The target is a tail fiber assembly protein.

Target sequence: MKTYTHFKKYIPVEKKHGDNVLYLLSDEGVDWYDCQNEFRQDTLKVQYSDDGYIAQASYDVTLLVPYGYSVSELEHDGDEDEVVGKIYDGSKISDYVESTDEKIKRLSSEHQELRTVAINELNNIKMAIDLEVATDYEIELFPKLKAYVLELSSLTTSEFSKKKFSFPVKPV

Starting minibinder sequence: MEITFSDGTQARVRITRNKPDQPDMVTLSKPPKEDGGPIAAVAYVASDATDEEIEELARRLYDAL

In silico complex, binder last:
């Protein structure tokens, strides 16, 4: 079972496939085009990043583009798509699990969006109140929306790492 | 997808999807041969890029070869 790691762009001594070709060299010192025939036809080839995320898989190795990836061949019985998006650790394939850092980044982005929308709405209602054109609904909503914005603003990244975290519900 | 360029050349355009929130890799390769076709260029697009945006990128990559 073959594995070649960290394919990166290089300029070979002999350009066997001509100019205007992206040549790739593994950490093991193997050219991508030279090694393609070393893989078994009946194995699944997985193209994965340094953290093991499988970005592509094919029984036909020539369909892979391992620029910035590693390639391993695996015994597999099934559809190529079954492993894409999973994690390969060098021996086992497991489900992708969002890391704490990834979760914090995702929730921080959502937090900023919720705050921006709420603050814009709050400012619009404030202007309507100041111009004496606010509806009864807007007047009643205003203090609820202020409390919501304050609640959002009190959130920190430590809250985002908690298993059961959810954002407060926007008032209507 | 397969694209015919203005000079009549056909090429294969492939998309490699990365993790959520990371850009996808777009690959331009020459037509396949029995022993595999060579990669001509790679670039990255947003994960929500349309087929039209990907085709436009592929044409620009080809023109830059």

All structures and outcomes described here are computed predictions, and none has been measured in an experiment.

What happens when R14K puts lysine in place of arginine on the binder's second strand?

The mutant scores about level with the starting design, which remains the baseline. Arg14 only grazes the target's Leu63, whereas Lys14 rests against the target's Gln56, as the binder's Thr16 now does too. Both side chains are long and positively charged, which may be why the exchange matters so little.

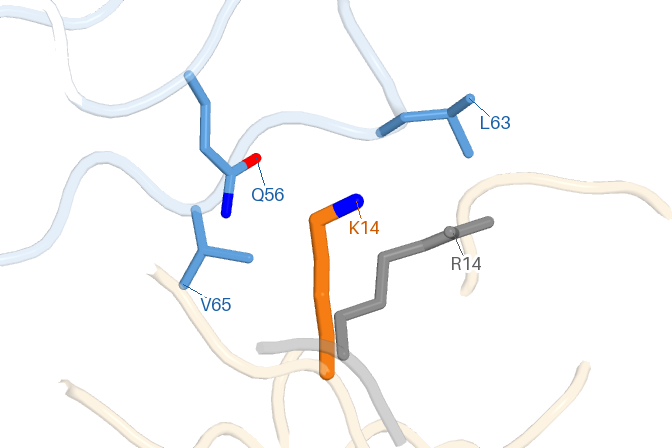
R14K in close-up, with the old side chain in gray, the new one in orange and the target's Gln56, Leu63 and Val65 in blue. The close-ups each come from a single predicted structure, whose polar contacts are dashed; the text follows the consensus of the predictions, so the two can differ.

How does the design fare with G37N, which gives a glycine in a binder loop an amide side chain?

Predicted binding is improved, and this mutant becomes the baseline. Gly37 has no steady partner, while Asn37 lies against the target's Thr62 and hydrogen-bonds to its backbone and side chain. The binder's backbone also gains hydrogen bonds from Ile15 and Gly36 to the target's Gln56 and Gln36, respectively, although some packing is lost elsewhere. The gain could come from the amide or from these wider adjustments.

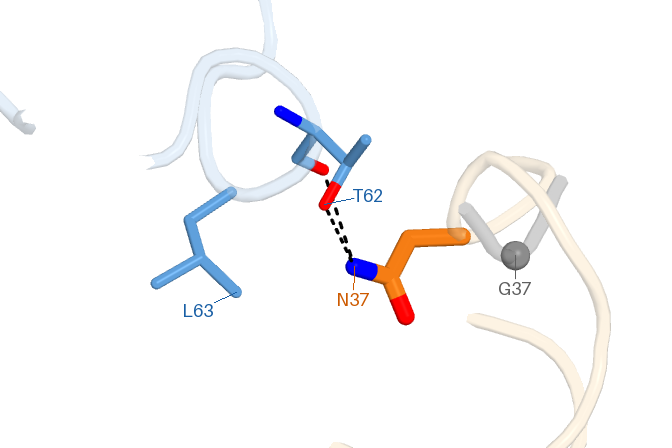
G37N beside the target's Thr62 and Leu63.

What follows from T27S, which removes a methyl group on the binder's third strand?

This mutant is superior by the score, so Ser27 joins Asn37 in the baseline. Serine keeps threonine's contact with the target's Val65. Meanwhile, the binder's Met25 and Val42 regain contacts lost in the previous step, with the target's Tyr69 and Leu22, respectively. A smaller residue may let the sheet settle more closely onto this hydrophobic surface.

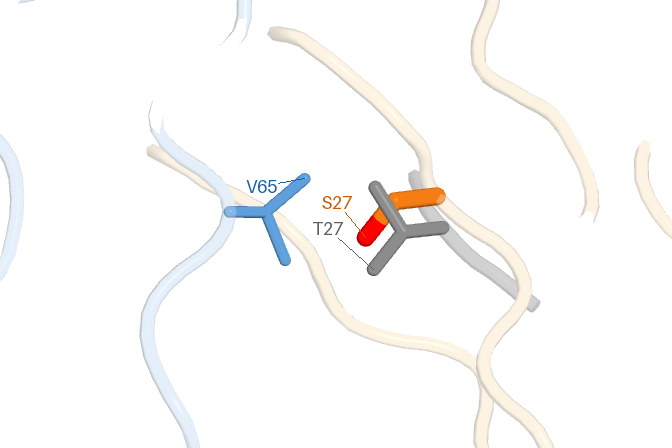
T27S next to the target's Val65.

Where does P38L, a change from proline to leucine in a binder loop, leave the design?

Predicted binding is essentially unchanged, and Pro38 stays. Leucine touches the target's His17 and Val21, as proline does, and also reaches Tyr33, but the binder's Asn37 loses its packing against the target's Thr62. The gain and the loss may offset each other.

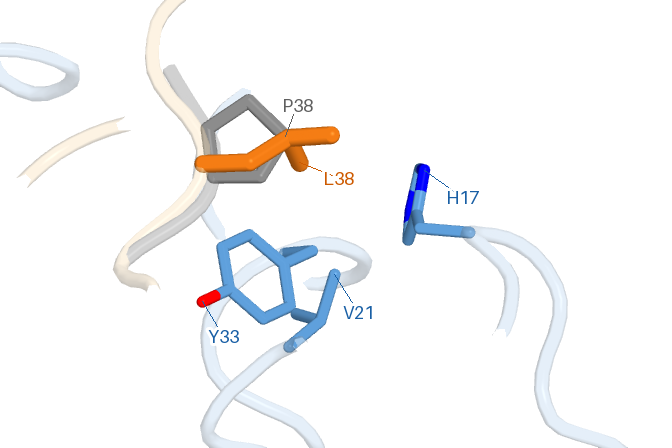
P38L with the target's His17, Val21 and Tyr33.

What is the effect of I15L, which moves a side-chain branch on the binder's second strand?

The score hardly moves, and the baseline keeps Ile15. Either residue hydrogen-bonds to the target's Gln56 through its backbone, an interaction that probably depends little on which isomer is present. Elsewhere, the binder's Leu65 picks up the target's Asn20, and the binder's Pro38 leaves the target's His17.

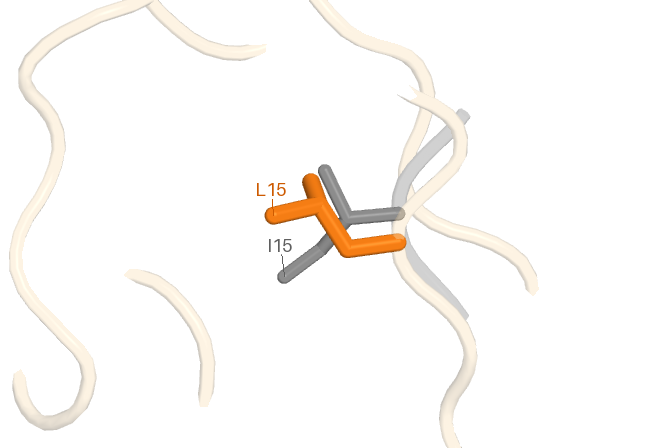
I15L, with no target residue near enough to be drawn.

How does R14K fare now that the baseline carries Asn37 and Ser27?

It scores on a par with the baseline and is not kept. Here Arg14 lies against the target's Leu63 and hydrogen-bonds to its backbone. Lys14 preserves that bond and trades the packing for a hydrogen bond to the target's Gln56, suggesting that either flexible donor can serve.

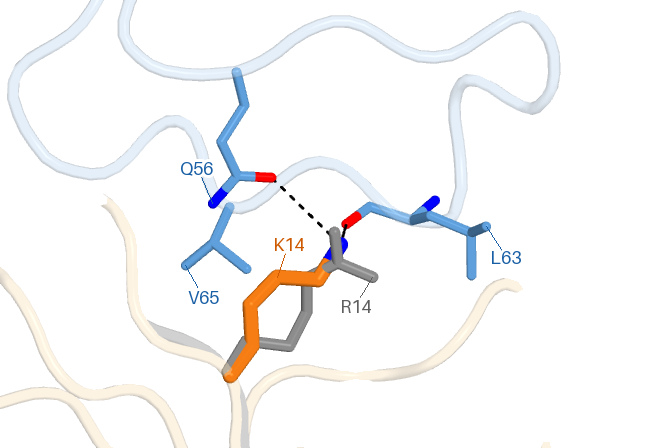
R14K among the target's Gln56, Leu63 and Val65.

What comes of K19F, which replaces a lysine in a binder loop with an aromatic residue?

The mutant scores far below the baseline and is discarded. Lys19 forms salt bridges with the target's Asp51 and Glu102 while lying against Tyr53 and Tyr96. With phenylalanine, the binder cannot be placed reliably on the target, so there are no new contacts to interpret. A ring might suit the tyrosines, but it offers the two carboxylates no opposite charge.

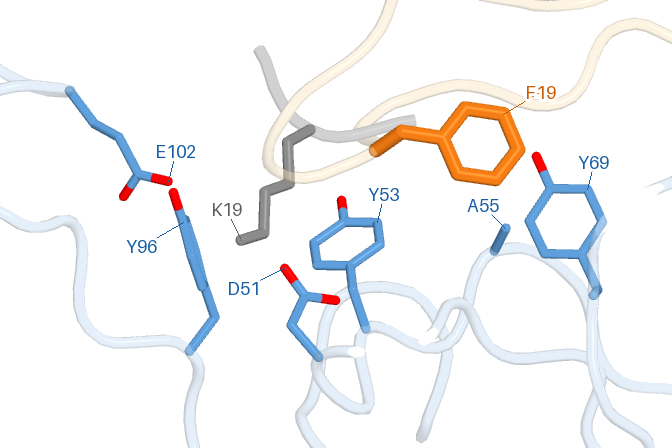
K19F overlaid on the baseline pose, with the target's Asp51, Tyr53, Tyr96 and Glu102 among the residues drawn.

And what of K19Q, which puts a flexible, neutral amide at the same binder position?

This mutation is expected to reduce affinity greatly, so Lys19 stays. The arrangement of the complex again becomes uncertain. Glutamine can donate hydrogen bonds but cannot reproduce lysine's salt bridges to the target's Asp51 and Glu102, which suggests that polarity alone is insufficient.

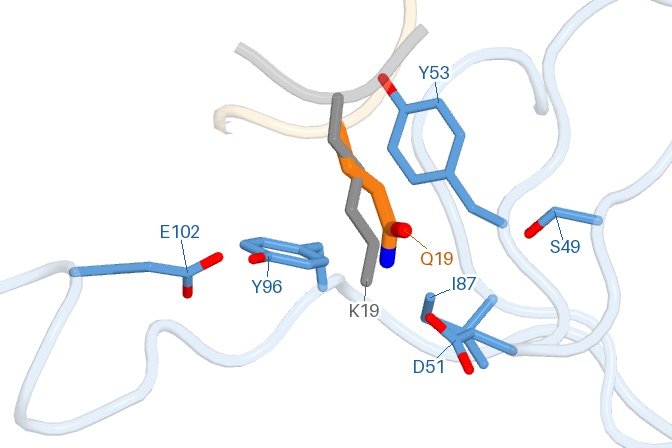
K19Q amid target residues including Asp51, Tyr53, Tyr96 and Glu102.

What happens when R14N makes this residue of the binder's second strand shorter and neutral?

Predicted binding is about the same, and Arg14 is retained. Asn14 gives up arginine's contacts with the target's Leu63 and hydrogen-bonds to the target's Gln56 instead. Taken with the lysine mutants, this implies that position 14 needs neither length nor charge in this baseline.

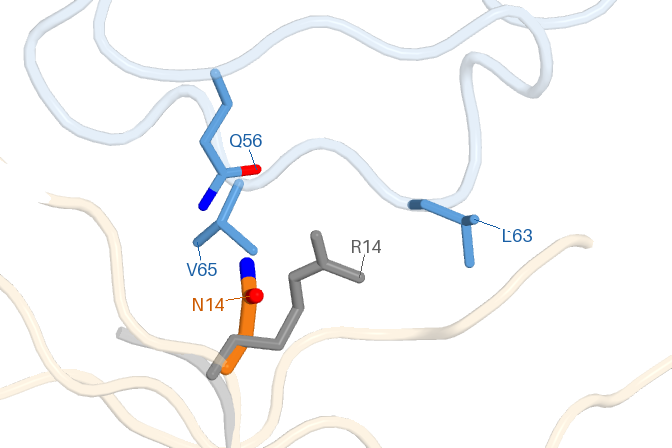
R14N near the target's Gln56, Leu63 and Val65.

How does the design respond to R17K, an exchange of basic residues in a binder loop?

The mutant is neither superior nor inferior by the score, and Arg17 stays. Both residues make only glancing contact with the target's Tyr53 and Ala55, so the exchange seems to have little to disturb.

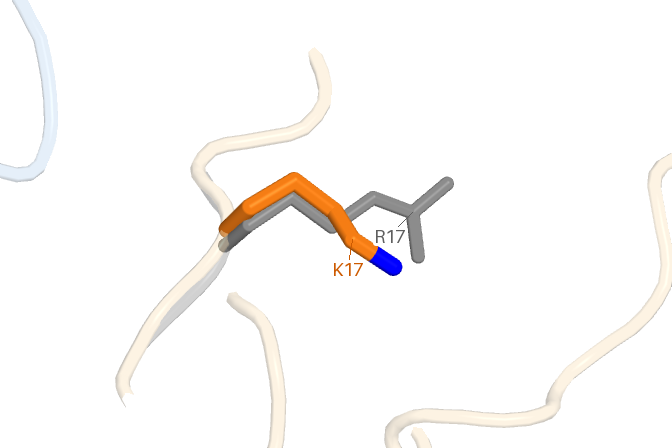
R17K, with no target residue close enough to appear.

What does N37G do by returning this binder loop position to glycine while Ser27 is present?

It scores about the same as the baseline, which keeps Asn37. Glycine loses the contacts with the target's Thr62, and the binder's Ile39 loses its backbone hydrogen bond to the target's Leu22. However, the binder's Arg14 switches from the backbone of the target's Leu63 to that of Ala57 and gains a salt bridge to Glu80. This rearrangement may compensate, so the earlier benefit of Asn37 appears to depend on context.

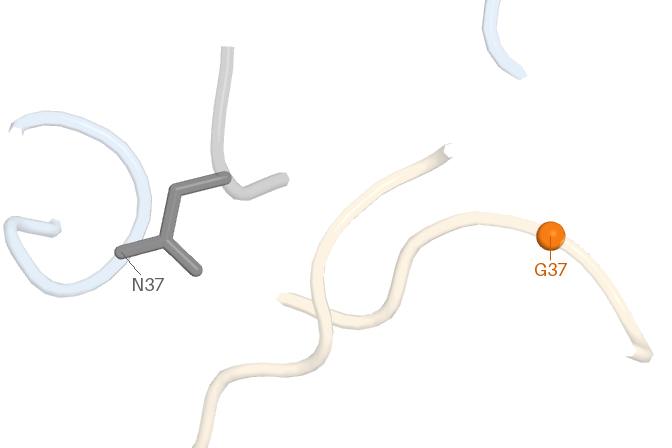
N37G, with the old binder overlaid on the new pose and no target residue near enough to be drawn.

What results from K19N, which places a short amide in the binder's loop?

Predicted binding is sharply reduced, and the baseline stands. Lysine's salt bridges and tyrosine contacts give way to a complex with no dependable geometry. Asparagine has neither the charge nor the reach of lysine, and either deficit could contribute.

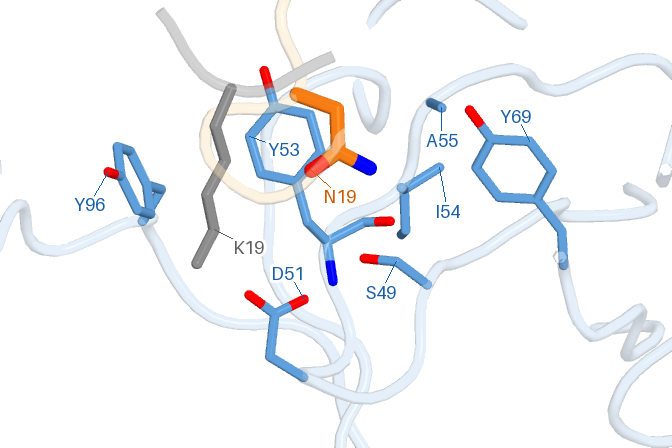
K19N overlaid on the baseline pose, with target residues including Asp51, Tyr53 and Tyr96.

How does K19Y fare, offering both a ring and a hydroxyl group at that position?

It is far inferior by the score and is not adopted. Once more, the binder's placement is unresolved. A hydroxyl could hydrogen-bond to a carboxylate, but every replacement tried here removes the positive charge, making the lost pairing with the target's Asp51 and Glu102 the likeliest shared cause.

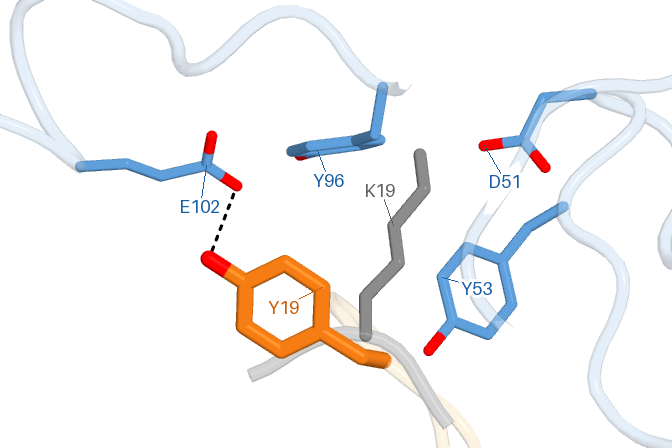
K19Y with the target's Asp51, Tyr53, Tyr96 and Glu102.

What is the effect of N18T, which swaps an amide for a branched alcohol in the same binder loop?

The mutant scores below the baseline, so Asn18 remains. Asparagine hydrogen-bonds to the target's Tyr69, whereas threonine merely brushes Tyr69 and Tyr53. Threonine's hydroxyl sits closer to the backbone and probably cannot reach the same partner at a useful angle.

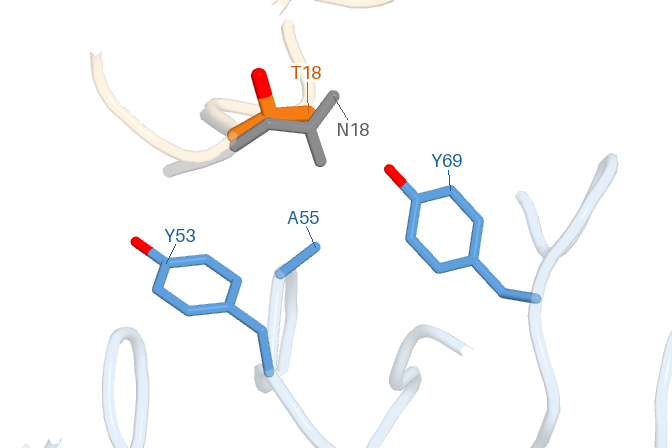
N18T beside the target's Tyr53, Ala55 and Tyr69.

What happens when T16A trims a side chain on the binder's second strand to a methyl group?

The mutation is expected to enhance affinity greatly, and Ala16 enters the baseline. Thr16 contacts the target's Ala55 and Gln56, while Ala16 nestles against Ala55 and Tyr69. Next door, the binder's Arg17 gains a backbone-to-backbone hydrogen bond with the target's Ala55. The binder's Arg14 shifts its hydrogen bond from the backbone of the target's Leu63 to that of Ala57, and the binder's Arg12 now meets Leu63.

Some contacts disappear, including the bond from the binder's Ile15 to the target's Gln56. A plausible reading is that removing threonine's bulk lets the two backbones approach and pair more favorably.

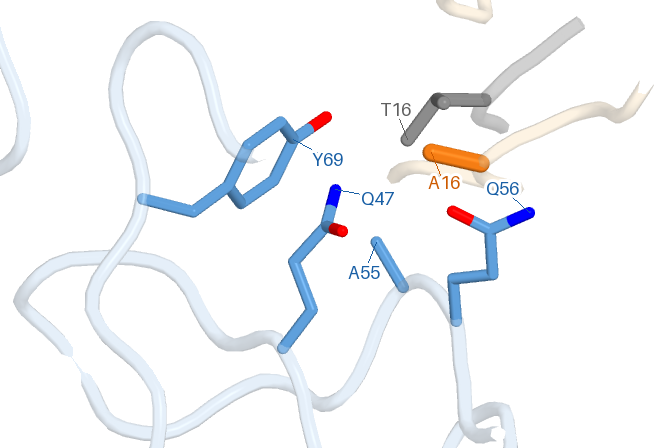
T16A among the target's Gln47, Ala55, Gln56 and Tyr69.

Where does I39N, a change from hydrophobic to polar on the binder's fourth strand, leave the design?

It scores far below the baseline, and Ile39 is kept. In this baseline isoleucine only skims the target's Asn20 and Val21, as does asparagine, so direct contacts do not explain the drop. The binder's Pro31 and Lys33 lose packing against the target's Thr62, and the binder's Pro32 loses the target's His17. Isoleucine may therefore help hold that loop in position.

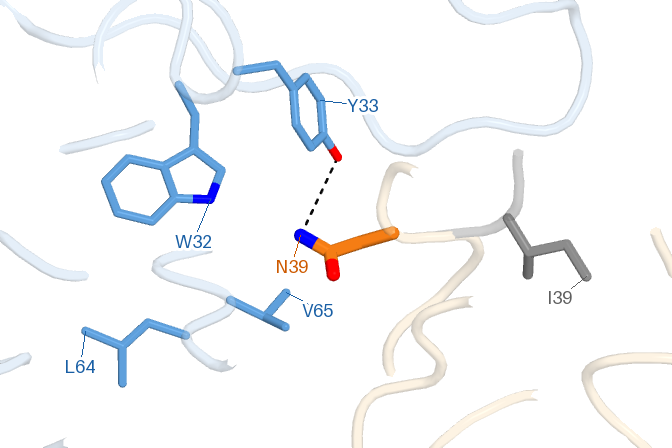
I39N, with the old binder overlaid on the new pose near the target's Trp32, Tyr33, Leu64 and Val65.

What does L65H do by placing histidine at the binder's C-terminus?

Predicted binding is reduced, so Leu65 stays. Both residues touch the target's Asn20, leaving no clear local explanation. Farther away, the binder's Pro31 and Lys33 lose packing against the target's Thr62, and new contacts with the target's Arg106 and Val21 apparently do not make up the difference.

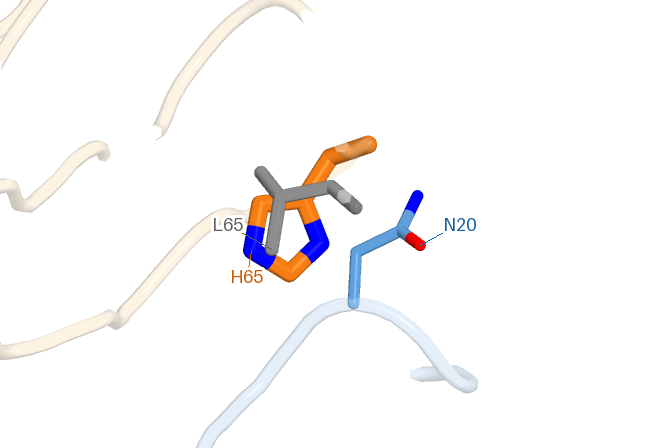
L65H next to the target's Asn20.

How does the design fare with R12V, which puts a small hydrophobic residue on the binder's second strand?

The mutant is comparable by the score, and the baseline keeps Arg12. Valine leans on the target's Leu63 just as arginine does, suggesting that this contact relies on nonpolar atoms rather than charge.

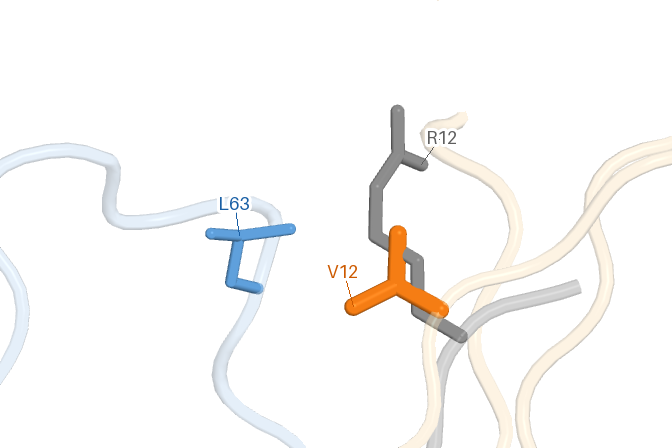
R12V against the target's Leu63.

The best design overall combines T16A, T27S and G37N. It scores far above the starting design, and its interface is predicted with confidence.

Final sequence: MEITFSDGTQARVRIARNKPDQPDMVSLSKPPKEDGNPIAAVAYVASDATDEEIEELARRLYDAL

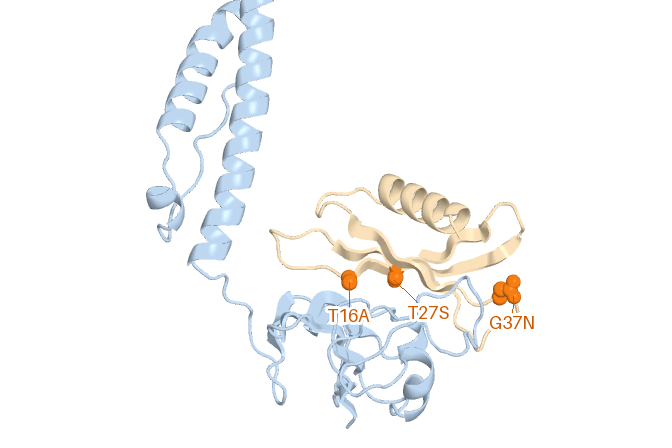
The whole final complex, with the target in pale blue, the binder in pale orange and the side chains changed by T16A, T27S and G37N as orange spheres.

Against this target, the predictions favor lysine at binder position 19, where its charge meets the target's Asp51 and Glu102 and its chain lies against Tyr53 and Tyr96. They favor asparagine at binder position 18, hydrogen-bonded to the target's Tyr69. Small residues suit the binder's strands at two places: alanine at 16, facing the target's Ala55 and Tyr69, and serine at 27, facing Val65.

The modelled interface also rests on backbone pairing, from the binder's Arg17 to the target's Ala55 and from the binder's Ala40 to the target's Asn20 and Leu22. The binder's Met25 and Val42 add hydrophobic contact around the target's Tyr67, though neither is tested by mutation. Binder positions 12, 14, 15, 17 and 38 tolerate the replacements tried, and asparagine at 37 helps in one setting but is dispensable in another.

The changes to the binder that the predictions disfavor are neutral residues at 19, threonine at 16, 18 or 27, and the polar replacements tried for Ile39 and Leu65, both of which are better left hydrophobic.